Target sequence, an aminopeptidase from Photobacterium (possibly a single domain of it): MTAASETHFGVRELDNEQGCLHLQTPDFDYDSFADVAQALVTVLGASVVEKEANADLHIWLIDFEGCRMMLKGEHYSAAMWLELLSRDDSDTLAFLASWLNKLTQ

Starting antibody Fv: VH: QVQLVQSGAEVKKPGASVKVSCKGSGYFSLSDTIHWVRQAPGQRLEWIGEIFLALLQPKYNQKFKGRVTLTVDISASTAYMELSSLRSEDTAVYYCARSTPRPPLDIWGQGTLVTVSS VL: DVVMTQSPLSLPVTPGEPASISCRSSQSLLDQYGYGYLNWYLQKPGQSPQLLIYGNSKRASGVPDRFSGSGSGTDFTLKISRVEAEDVGVYYCMQFLQVPLTFGQGTKVEIK

Predicted starting complex, target first:
């Protein structure tokens, strides 16, 4: 059991110009990011390709239905967002925003 | 590739209940939603409800409120729909269907004929 | 509930010719993020429905490119550029913007 299993994910903001989908998530710190991120990946039906971290950020490369993107977490502010690798995939980000928004309804 | 296999045809009397099963050929993902849809003879498809596996919270068409229960046995890869207080107008083919987040309702079971007659 | 209305309800076709099916919704199927919530299904005689088009215009896996979907908001069209004998059956549009999910009446396509 984790906090993520009892919490909901949502949309904070879709920024089409930057190719970023800012998420509403449970709070996390550097150590707990992985639990929250894994819960999100599981709900999306995505897979984790690679995990990186530095002092400021966690960065996971994930694959959603063949579309690769970055899942980023800034633990200082507890901000989490999805970031496109290619602007050609912008309709996938719009879909994810729509889908996550429906989960909060 | 997931296939959905449903339980066999049922003949019921008015007032009875029926429980239809829907077994996946592989494990369901937590990102899956299992839907139930029926089709009465000569009628359009009618959505009954859904259950999202990550939350195990069903949503129902209010037309069936109080008469339908959707459940899933994840370890058995089997979803169930139980419809109670059957009426003759409940005679239909009942389908289960799966959604991933995208695309929705992409895999359908073969259908289960439920006949309600006195 | 969102009402889905298809036309025509019956569509006799000659193989090799194009076909077009219209679907209208009683309210917009576009959400604030611009994603479209209209699917098309084909139910061949004696079979379960099969997905053809999702997201207004995207072909499902394995669906031939002679099938195309278009439209947004409340008006949607499925086109078959060159009808083949295997395309007979009943075509349904479906909205999945909100519960209850709702289907059109169906358009029966048959060889004349």
């Amino acid at each position: 059991m984790t906090a993520a299993s009892e919490t909901h994910f949502g949309v904070r903001e879709l920024d089409n110009e930057q190719g970023c989908l800012h998420l509403q998530t449970p709070d996390f710190d550097y150590d707990s990011f992985a639990d929250v991120a894994q819960a999100l990946v599981t709900v999306l039906g995505a897979s984790v390709v690679e995990k990186e971290a530095n002092a400021d950020l966690h960065i996971w490369l994930i694959d959603f239905e063949g579309c690769r993107m970055m899942l980023k977490g800034e633990h200082y502010s507890a901000a989490m967002w999805l970031e496109l690798l290619s602007r050609d995939d912008s309709d996938t980000l719009a879909f994810l925003a729509s889908w996550l928004n429906k989960l909060t309804q | 590739q997931v296939q959905l296999v449903q339980s066999g045809a049922e003949v019921k009397k008015p007032g009875a209940s029926v429980k239809v099963s829907c077994k996946g050929s592989g494990y369901f993902s937590l990102s899956d939603t299992i839907h139930w849809v029926r089709q009465a003879p000569g009628q359009r498809l009618e959505w009954i409800g859904e259950i999202f596996l990550a939350l195990l919270q069903p949503k129902y068409n209010q037309k069936f409120k109080g008469r339908v229960t959707l459940t899933v046995d994840i370890s058995a890869s089997t979803a169930y729909m139980e419809l109670s207080s059957l009426r003759s107008e409940d005679t239909a083919v009942y389908y289960c269907a799966r959604s991933t987040p995208r695309p929705p309702l992409d895999i359908w079971g073969q259908g289960t004929l439920v006949t309600v007659s006195s | 509930d969102v009402v889905m209305t298809q036309s025509p309800l019956s569509l006799p076709v000659t193989p090799g010719e194009p076909a077009s099916i219209s679907c209208r919704s009683s309210q917009s199927l576009l959400d604030q993020y611009g994603y479209g919530y209209l699917n098309w299904y084909l139910q061949k005689p004696g079979q379960s429905p099969q997905l053809l088009i999702y997201g207004n215009s995207k072909r499902a896996s394995g669906v031939p490119d002679r099938f195309s979907g278009s439209g947004s908001g409340t008006d949607f069209t499925l086109k078959i550029s060159r009808v083949e004998a295997e395309d007979v059956g009943v075509y349904y549009c479906m909205q999945f913007l909100q519960v209850p999910l709702t289907f059109g009446q169906g358009t029966k396509v048959e060889i004349k």

Residues are numbered sequentially along each chain. All structures and binding effects described here are computed predictions, and none has been measured.

The site centres on a largely helical stretch of the target from Thr92 to Leu103. Heavy-chain Phe52 and Pro101 cover a hydrophobic patch around target Trp99, and heavy-chain Arg102 pairs with target Glu65 in a nearby loop. The light chain meets target Ser98, Asn101 and Lys102 and reaches across to target Val11 and Leu14. Each step mutates the parent sequence, meaning the best design so far.

## Step 1: light-chain 33 and 35

Serine in place of light-chain Tyr33, with phenylalanine in place of light-chain Tyr35, greatly weakens the predicted association relative to the parent sequence. In CDR-L1, Tyr33 lies across target Val11, Leu14, Ala97, Ser98 and Asn101, while Tyr35 rests on target Phe95. The variant cannot be placed reliably on the target. Serine is probably too small to replace the ring, though either mutation could contribute. The parent stays.

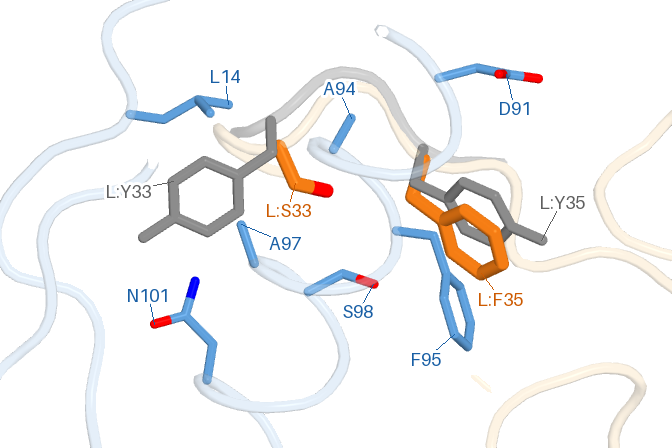
Serine and phenylalanine in place of light-chain Tyr33 and Tyr35, with old side chains gray, new ones orange, and target residues including Leu14, Phe95 and Ser98 blue. In every panel, a dashed line is a polar contact in that particular model; some don't hold up in repeat predictions, and the text doesn't count them.

## Step 2: heavy-chain 102, light-chain 37

One would expect the variant with glutamine in place of heavy-chain Arg102 and arginine in place of light-chain Tyr37 to bind more weakly than the parent. In CDR-H3, glutamine keeps the backbone hydrogen bond to target Glu65 and the contact with Phe95, but loses the Glu65 salt bridge and a hydrogen bond to target Thr92. Light-chain Arg37 sets a positive charge beside target Lys102, where tyrosine had nestled. Both charge changes plausibly hurt, and neither is kept.

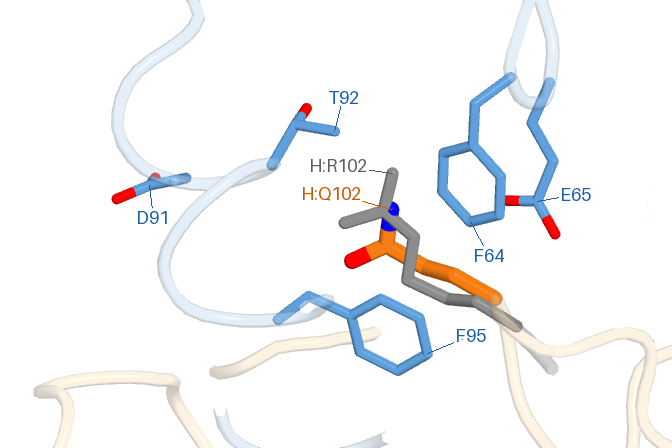
Glutamine in place of heavy-chain Arg102, with target Glu65, Thr92 and Phe95.

## Step 3: heavy-chain 101, light-chain 33

Tryptophan in place of heavy-chain Pro101 and threonine in place of light-chain Tyr33 make the binder far inferior to the parent in predicted binding. The compact proline fits against target Phe64, Phe95 and Trp99. No dependable complex emerges, so crowding by tryptophan and lost coverage at light-chain 33 remain inferences.

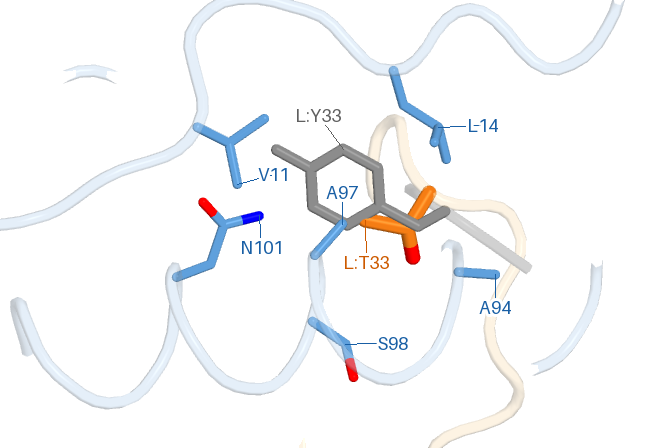
Threonine in place of light-chain Tyr33, with target Val11, Leu14 and Asn101.

## Step 4: heavy-chain 102, light-chain 31

Lysine in place of heavy-chain Arg102, with isoleucine in place of light-chain Asp31: computed to be strongly unfavorable against the parent. The variant's contacts are uncertain. Lysine retains the charge but lacks arginine's flat, hydrogen-bonding head, and isoleucine's side chain cannot reproduce the aspartate's hydrogen bond to target Ser98. Either loss could matter.

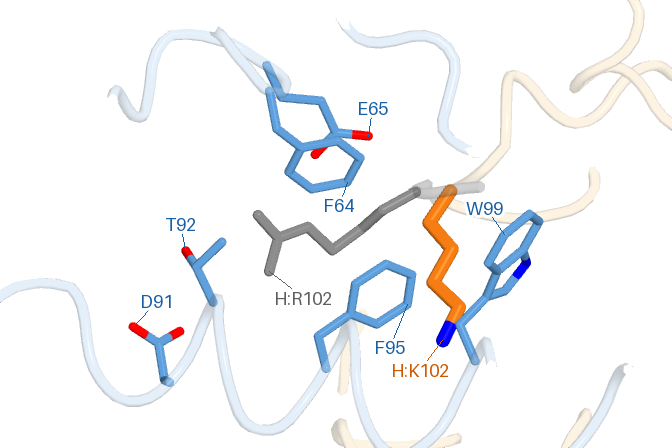
Lysine in place of heavy-chain Arg102, overlaid on the parent's bound arrangement, with target Glu65, Thr92 and Phe95.

## Step 5: light-chain 56 and 58

With alanine in place of light-chain Asn56 and asparagine in place of light-chain Lys58, the binder is predicted to outbind the parent. Position 56 has no lasting target contact before or after, and position 58 gives up a salt bridge with target Asp91. The contacts do not explain the gain. Both CDR-L2 mutations enter the parent sequence.

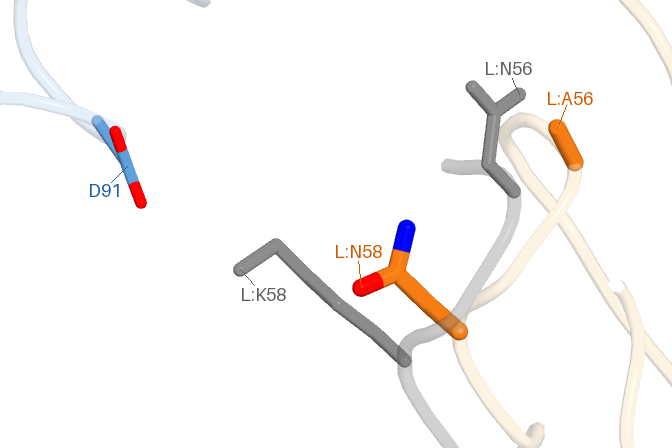
Alanine and asparagine in place of light-chain Asn56 and Lys58, with target Asp91.

## Step 6: heavy-chain 30, light-chain 35

Relative to the new parent, phenylalanine in place of heavy-chain Leu30 and proline in place of light-chain Tyr35 sharply weaken the modelled association. The leucine leans on target Thr42 and the tyrosine on target Phe95, but their replacements cannot be located with confidence. Proline may distort CDR-L1, or phenylalanine may be too bulky. The pair is dropped.

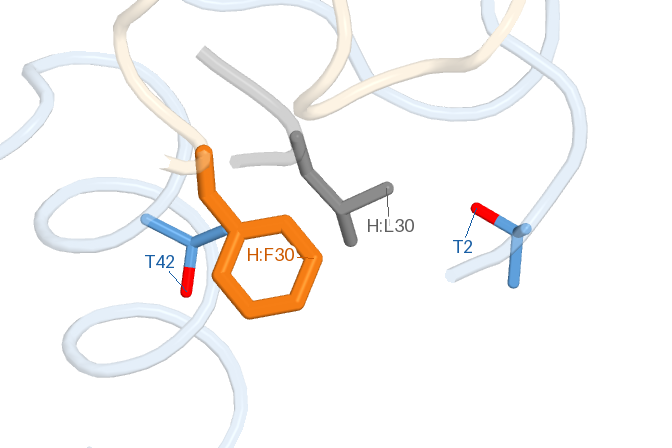
Phenylalanine in place of heavy-chain Leu30, with target Thr2 and Thr42.

## Step 7: heavy-chain 55 and 58

With isoleucine in place of heavy-chain Leu55 and threonine in place of heavy-chain Pro58, one would expect binding about as tight as the parent's. Isoleucine meets target Ala4 and Ser5 just as leucine does, consistent with their similar size and chemistry. Position 58 makes no steady contact either way. The parent stays.

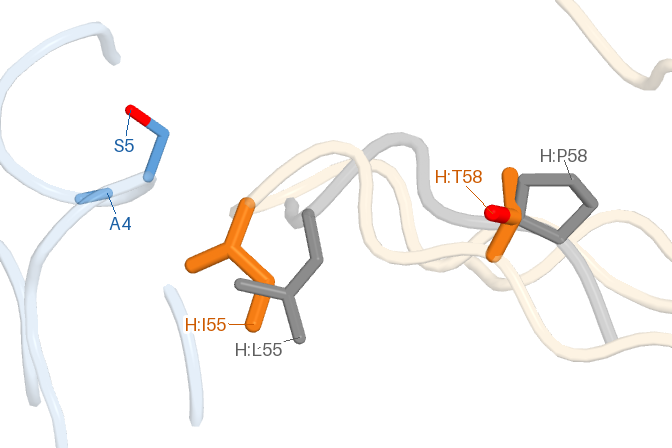
Isoleucine and threonine in place of heavy-chain Leu55 and Pro58, with target Ala4 and Ser5.

## Step 8: heavy-chain 31 and 101

Glutamine in place of heavy-chain Ser31 and phenylalanine in place of heavy-chain Pro101 are predicted to leave the binder far inferior to the parent. The serine only grazes target Thr42 and Gly45, whereas the proline sits against target Phe64 and Trp99. That makes losing proline the likelier cause, although there is no trustworthy model of the variant complex.

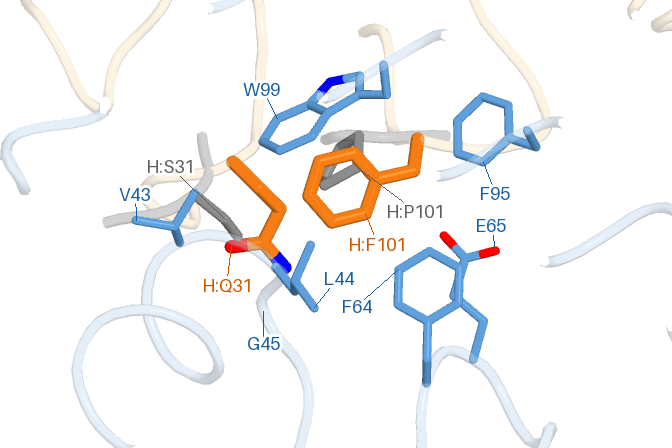
Glutamine and phenylalanine in place of heavy-chain Ser31 and Pro101, with target Gly45, Phe64 and Trp99.

## Step 9: heavy-chain 101, light-chain 31

Lysine in place of heavy-chain Pro101, with serine in place of light-chain Asp31: predicted to be highly unfavorable compared with the parent. How the variant would sit is unresolved. Lysine would bring a long, charged side chain to the target's aromatic patch, and serine might not sustain the hydrogen bond to target Ser98.

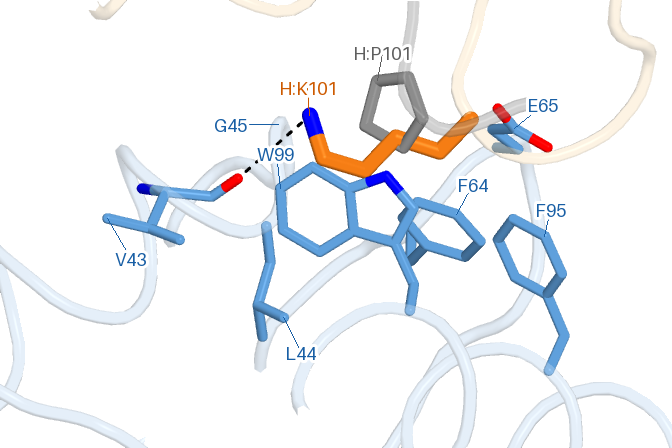
Lysine in place of heavy-chain Pro101, with target Phe64, Phe95 and Trp99.

## Step 10: light-chain 96

With aspartate in place of light-chain Phe96, the binder outbinds the parent in the prediction. This CDR-L3 position keeps its backbone hydrogen bond to target Lys102 and adds a salt bridge to it. A small polar side chain probably suits the lysine better than a hydrophobic ring does. The gain survives losses elsewhere: heavy-chain Leu55 eases off target Ser5, heavy-chain Pro101 leaves target Phe64, and light-chain Leu97 loses its backbone hydrogen bond to target Lys102. The mutation is carried forward.

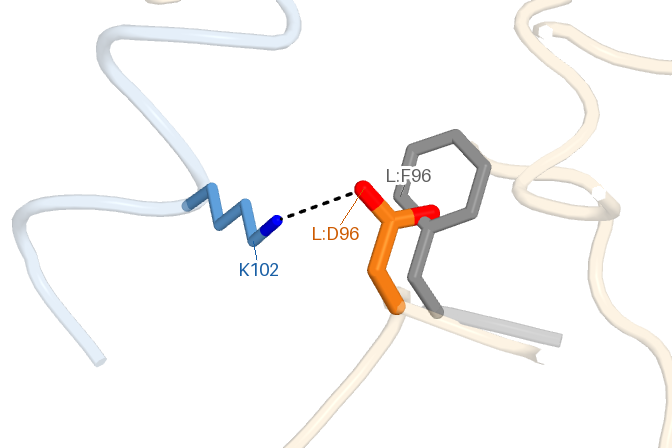
Aspartate in place of light-chain Phe96, with target Lys102.

## Step 11: light-chain 36 and 101

Relative to the parent, glutamine in place of light-chain Gly36 and tyrosine in place of light-chain Leu101 strengthen the computed association. Tyrosine reaches target Lys102, which leucine does not steadily touch, while position 36 remains without a stable contact. The longer, polar-tipped side chain may help, but its effect is not isolated. Both mutations are kept.

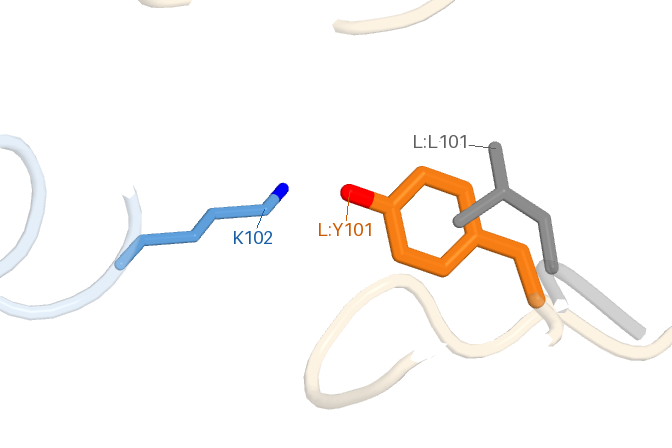
Tyrosine in place of light-chain Leu101, with target Lys102.

## Step 12: heavy-chain 101 and 102

One would expect leucine in place of heavy-chain Pro101 and phenylalanine in place of heavy-chain Arg102 to give much weaker binding than the parent's. Leucine touches target Leu44, Phe64 and Trp99, with a backbone hydrogen bond to Trp99, but lacks proline's contact with target Phe95. Phenylalanine lies against target Phe95 and Trp99, and light-chain Tyr35 picks up target Ser98. The new contacts apparently cannot make up for losing proline's rigidity, the salt bridge to target Glu65, or both. The parent stays.

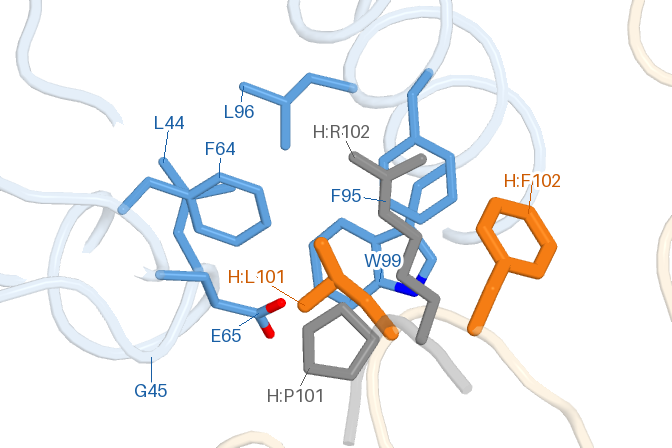
Leucine and phenylalanine in place of heavy-chain Pro101 and Arg102, with target Phe64, Glu65, Phe95 and Trp99.

## Step 13: light-chain 33

Leucine in place of light-chain Tyr33 makes the binder inferior to the parent in modelled binding. Leucine still meets target Ala97 and Ser98 but no longer reaches Val11, Leu14 or Asn101. Light-chain Tyr37 also loses its hydrogen bond to the backbone of target Ser98. This single mutation suggests that spanning the target's helix and strand takes a broad aromatic ring.

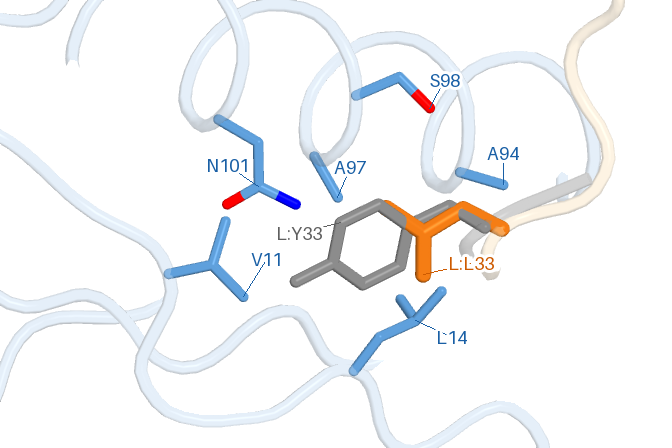
Leucine in place of light-chain Tyr33, with target Val11, Leu14, Ala97 and Ser98.

## Step 14: heavy-chain 56, light-chain 101

Glutamate in place of both heavy-chain Leu56 and light-chain Tyr101: essentially no predicted effect relative to the parent. Heavy-chain 56 has no steady contact in either form. Light-chain Glu101 trades ring contact with target Lys102 for a salt bridge, while light-chain Tyr37 stops resting on that lysine. These changes may offset one another, and neither mutation is kept.

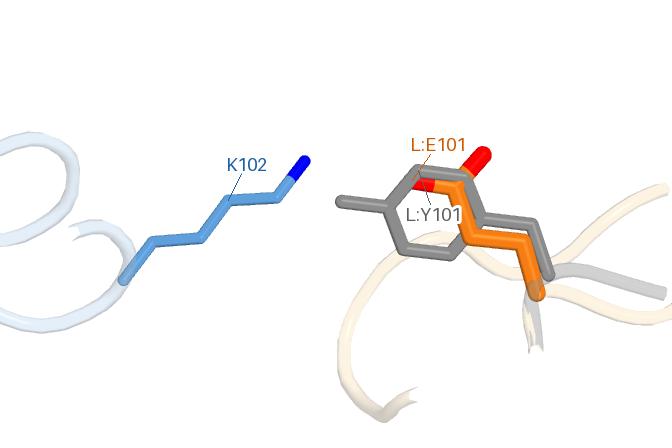
Glutamate in place of light-chain Tyr101, with target Lys102.

## Step 15: heavy-chain 52 and 102

With glycine in place of heavy-chain Phe52 and leucine in place of heavy-chain Arg102, the binder is predicted to fall far short of the parent. Glycine gives up the ring's contacts with target Val43, Trp99 and Leu103. Leucine touches target Phe64 and Phe95 but cannot pair with Glu65. Lost hydrophobic cover and lost charge pairing are both plausible causes.

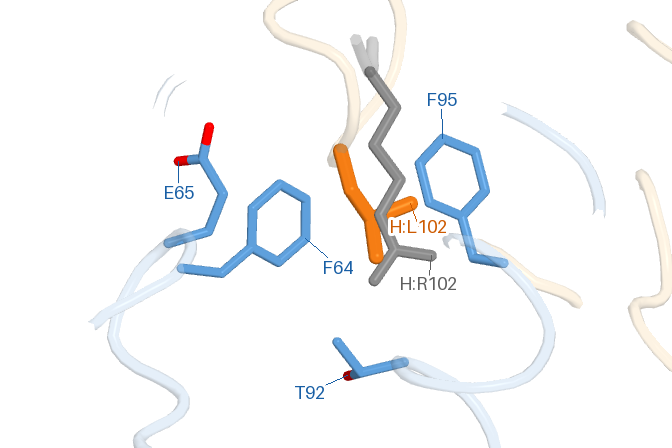
Leucine in place of heavy-chain Arg102, with target Phe64, Glu65 and Phe95.

## Step 16: heavy-chain 55, light-chain 33

Threonine in place of heavy-chain Leu55 and phenylalanine in place of light-chain Tyr33 leave the predicted association about level with the parent's. Threonine settles on target Ser5, where leucine only brushes Ala4, Ser5 and Val43. Phenylalanine meets the same target residues as tyrosine, suggesting that the ring matters more than the hydroxyl. The parent stays.

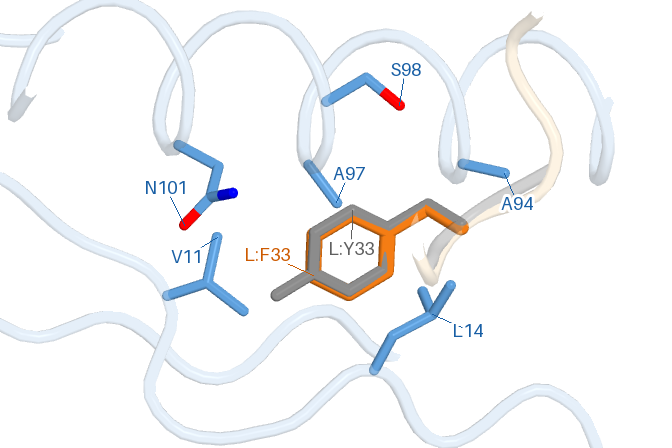
Phenylalanine in place of light-chain Tyr33, with target Val11, Leu14 and Asn101.

## Step 17: heavy-chain 58 and 103

One would expect the variant with isoleucine in place of heavy-chain Pro58 and valine in place of heavy-chain Pro103 to bind more tightly than the parent. Neither position steadily touches the target before or after. Nearby, however, heavy-chain Leu55 closes onto target Val43, and heavy-chain Gln57 and Lys59 gain hydrogen bonds to the backbone of target Leu103 and Lys102, respectively. Heavy-chain Pro101 loses target Phe95. Removing a proline may let CDR-H2 settle closer, though neither mutation is tested alone. Both are carried forward.

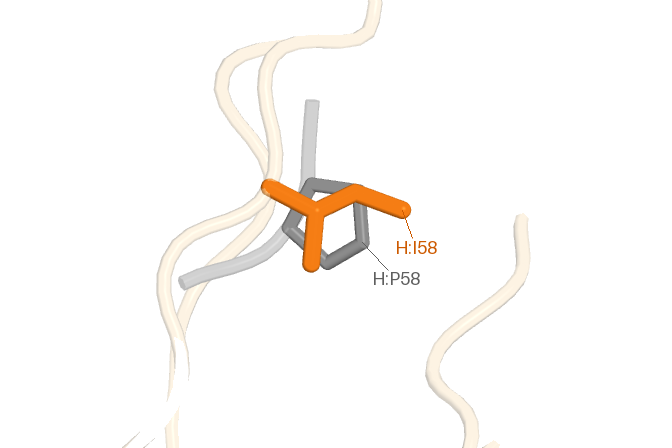
Isoleucine in place of heavy-chain Pro58, with no target residue near enough to draw.

## Step 18: light-chain 35 and 96

Glutamine in place of light-chain Tyr35 and asparagine in place of light-chain Asp96 put the binder roughly on par with the parent in predicted binding. Glutamine keeps target Phe95 and adds Ser98. Asparagine keeps the backbone hydrogen bond to target Lys102 without the salt bridge. Light-chain Tyr101 gains a hydrogen bond to that lysine, while light-chain Tyr37 loses its bond to the backbone of target Ser98. The charge therefore seems replaceable in this setting. The parent stays.

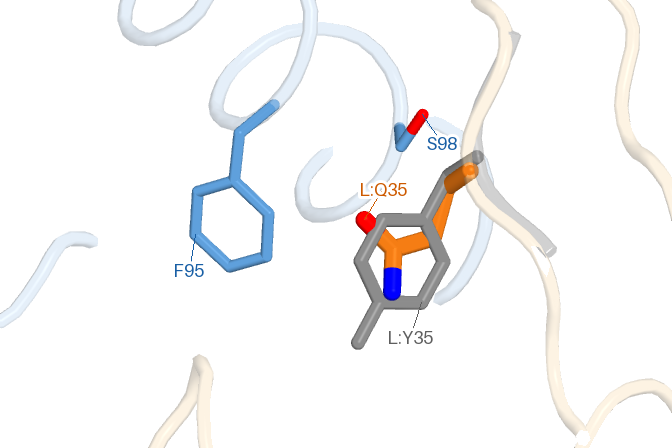
Glutamine in place of light-chain Tyr35, with target Phe95 and Ser98.

## The best design and what the target favors

The best design comes from step 17, combines the mutations of steps 5, 10, 11 and 17, and is predicted to bind far better than the start: VH: QVQLVQSGAEVKKPGASVKVSCKGSGYFSLSDTIHWVRQAPGQRLEWIGEIFLALLQIKYNQKFKGRVTLTVDISASTAYMELSSLRSEDTAVYYCARSTPRVPLDIWGQGTLVTVSS VL: DVVMTQSPLSLPVTPGEPASISCRSSQSLLDQYGYQYLNWYLQKPGQSPQLLIYGASNRASGVPDRFSGSGSGTDFTLKISRVEAEDVGVYYCMQDLQVPYTFGQGTKVEIK

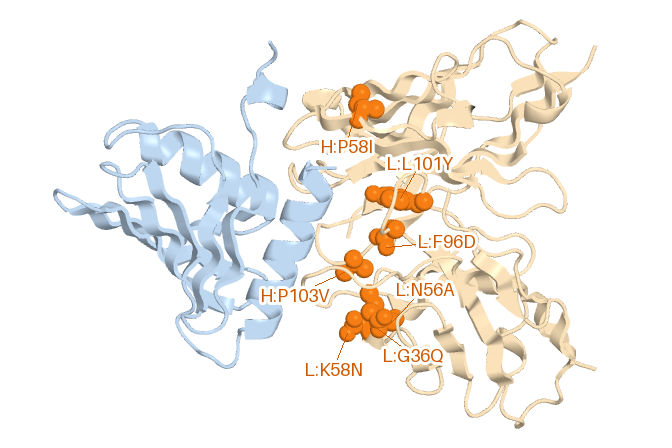
The final complex, with the target pale blue, the binder pale orange and side chains that differ from the start as orange spheres.

On the light chain, the predictions favor an aromatic ring at 33, either tyrosine or phenylalanine, to span the target's helix and strand. They also favor polar partners for target Lys102: aspartate over phenylalanine at light-chain 96, with asparagine tolerated in combination, and tyrosine or glutamate at light-chain 101. Light-chain Asp31 and Tyr37 supply hydrogen bonds to target Ser98.

On the heavy chain, they favor aromatic Phe52 and compact Pro101 against target Trp99, and Arg102 paired with target Glu65, although these positions are only ever changed in double mutants. Positions without direct contact also deserve attention, as replacing heavy-chain Pro58 and Pro103 together suggests.

The predictions argue against small or aliphatic residues at light-chain 33, larger side chains at heavy-chain 101, exchanging heavy-chain Arg102 for a hydrophobic residue, and placing positive charge beside the side chain of target Lys102.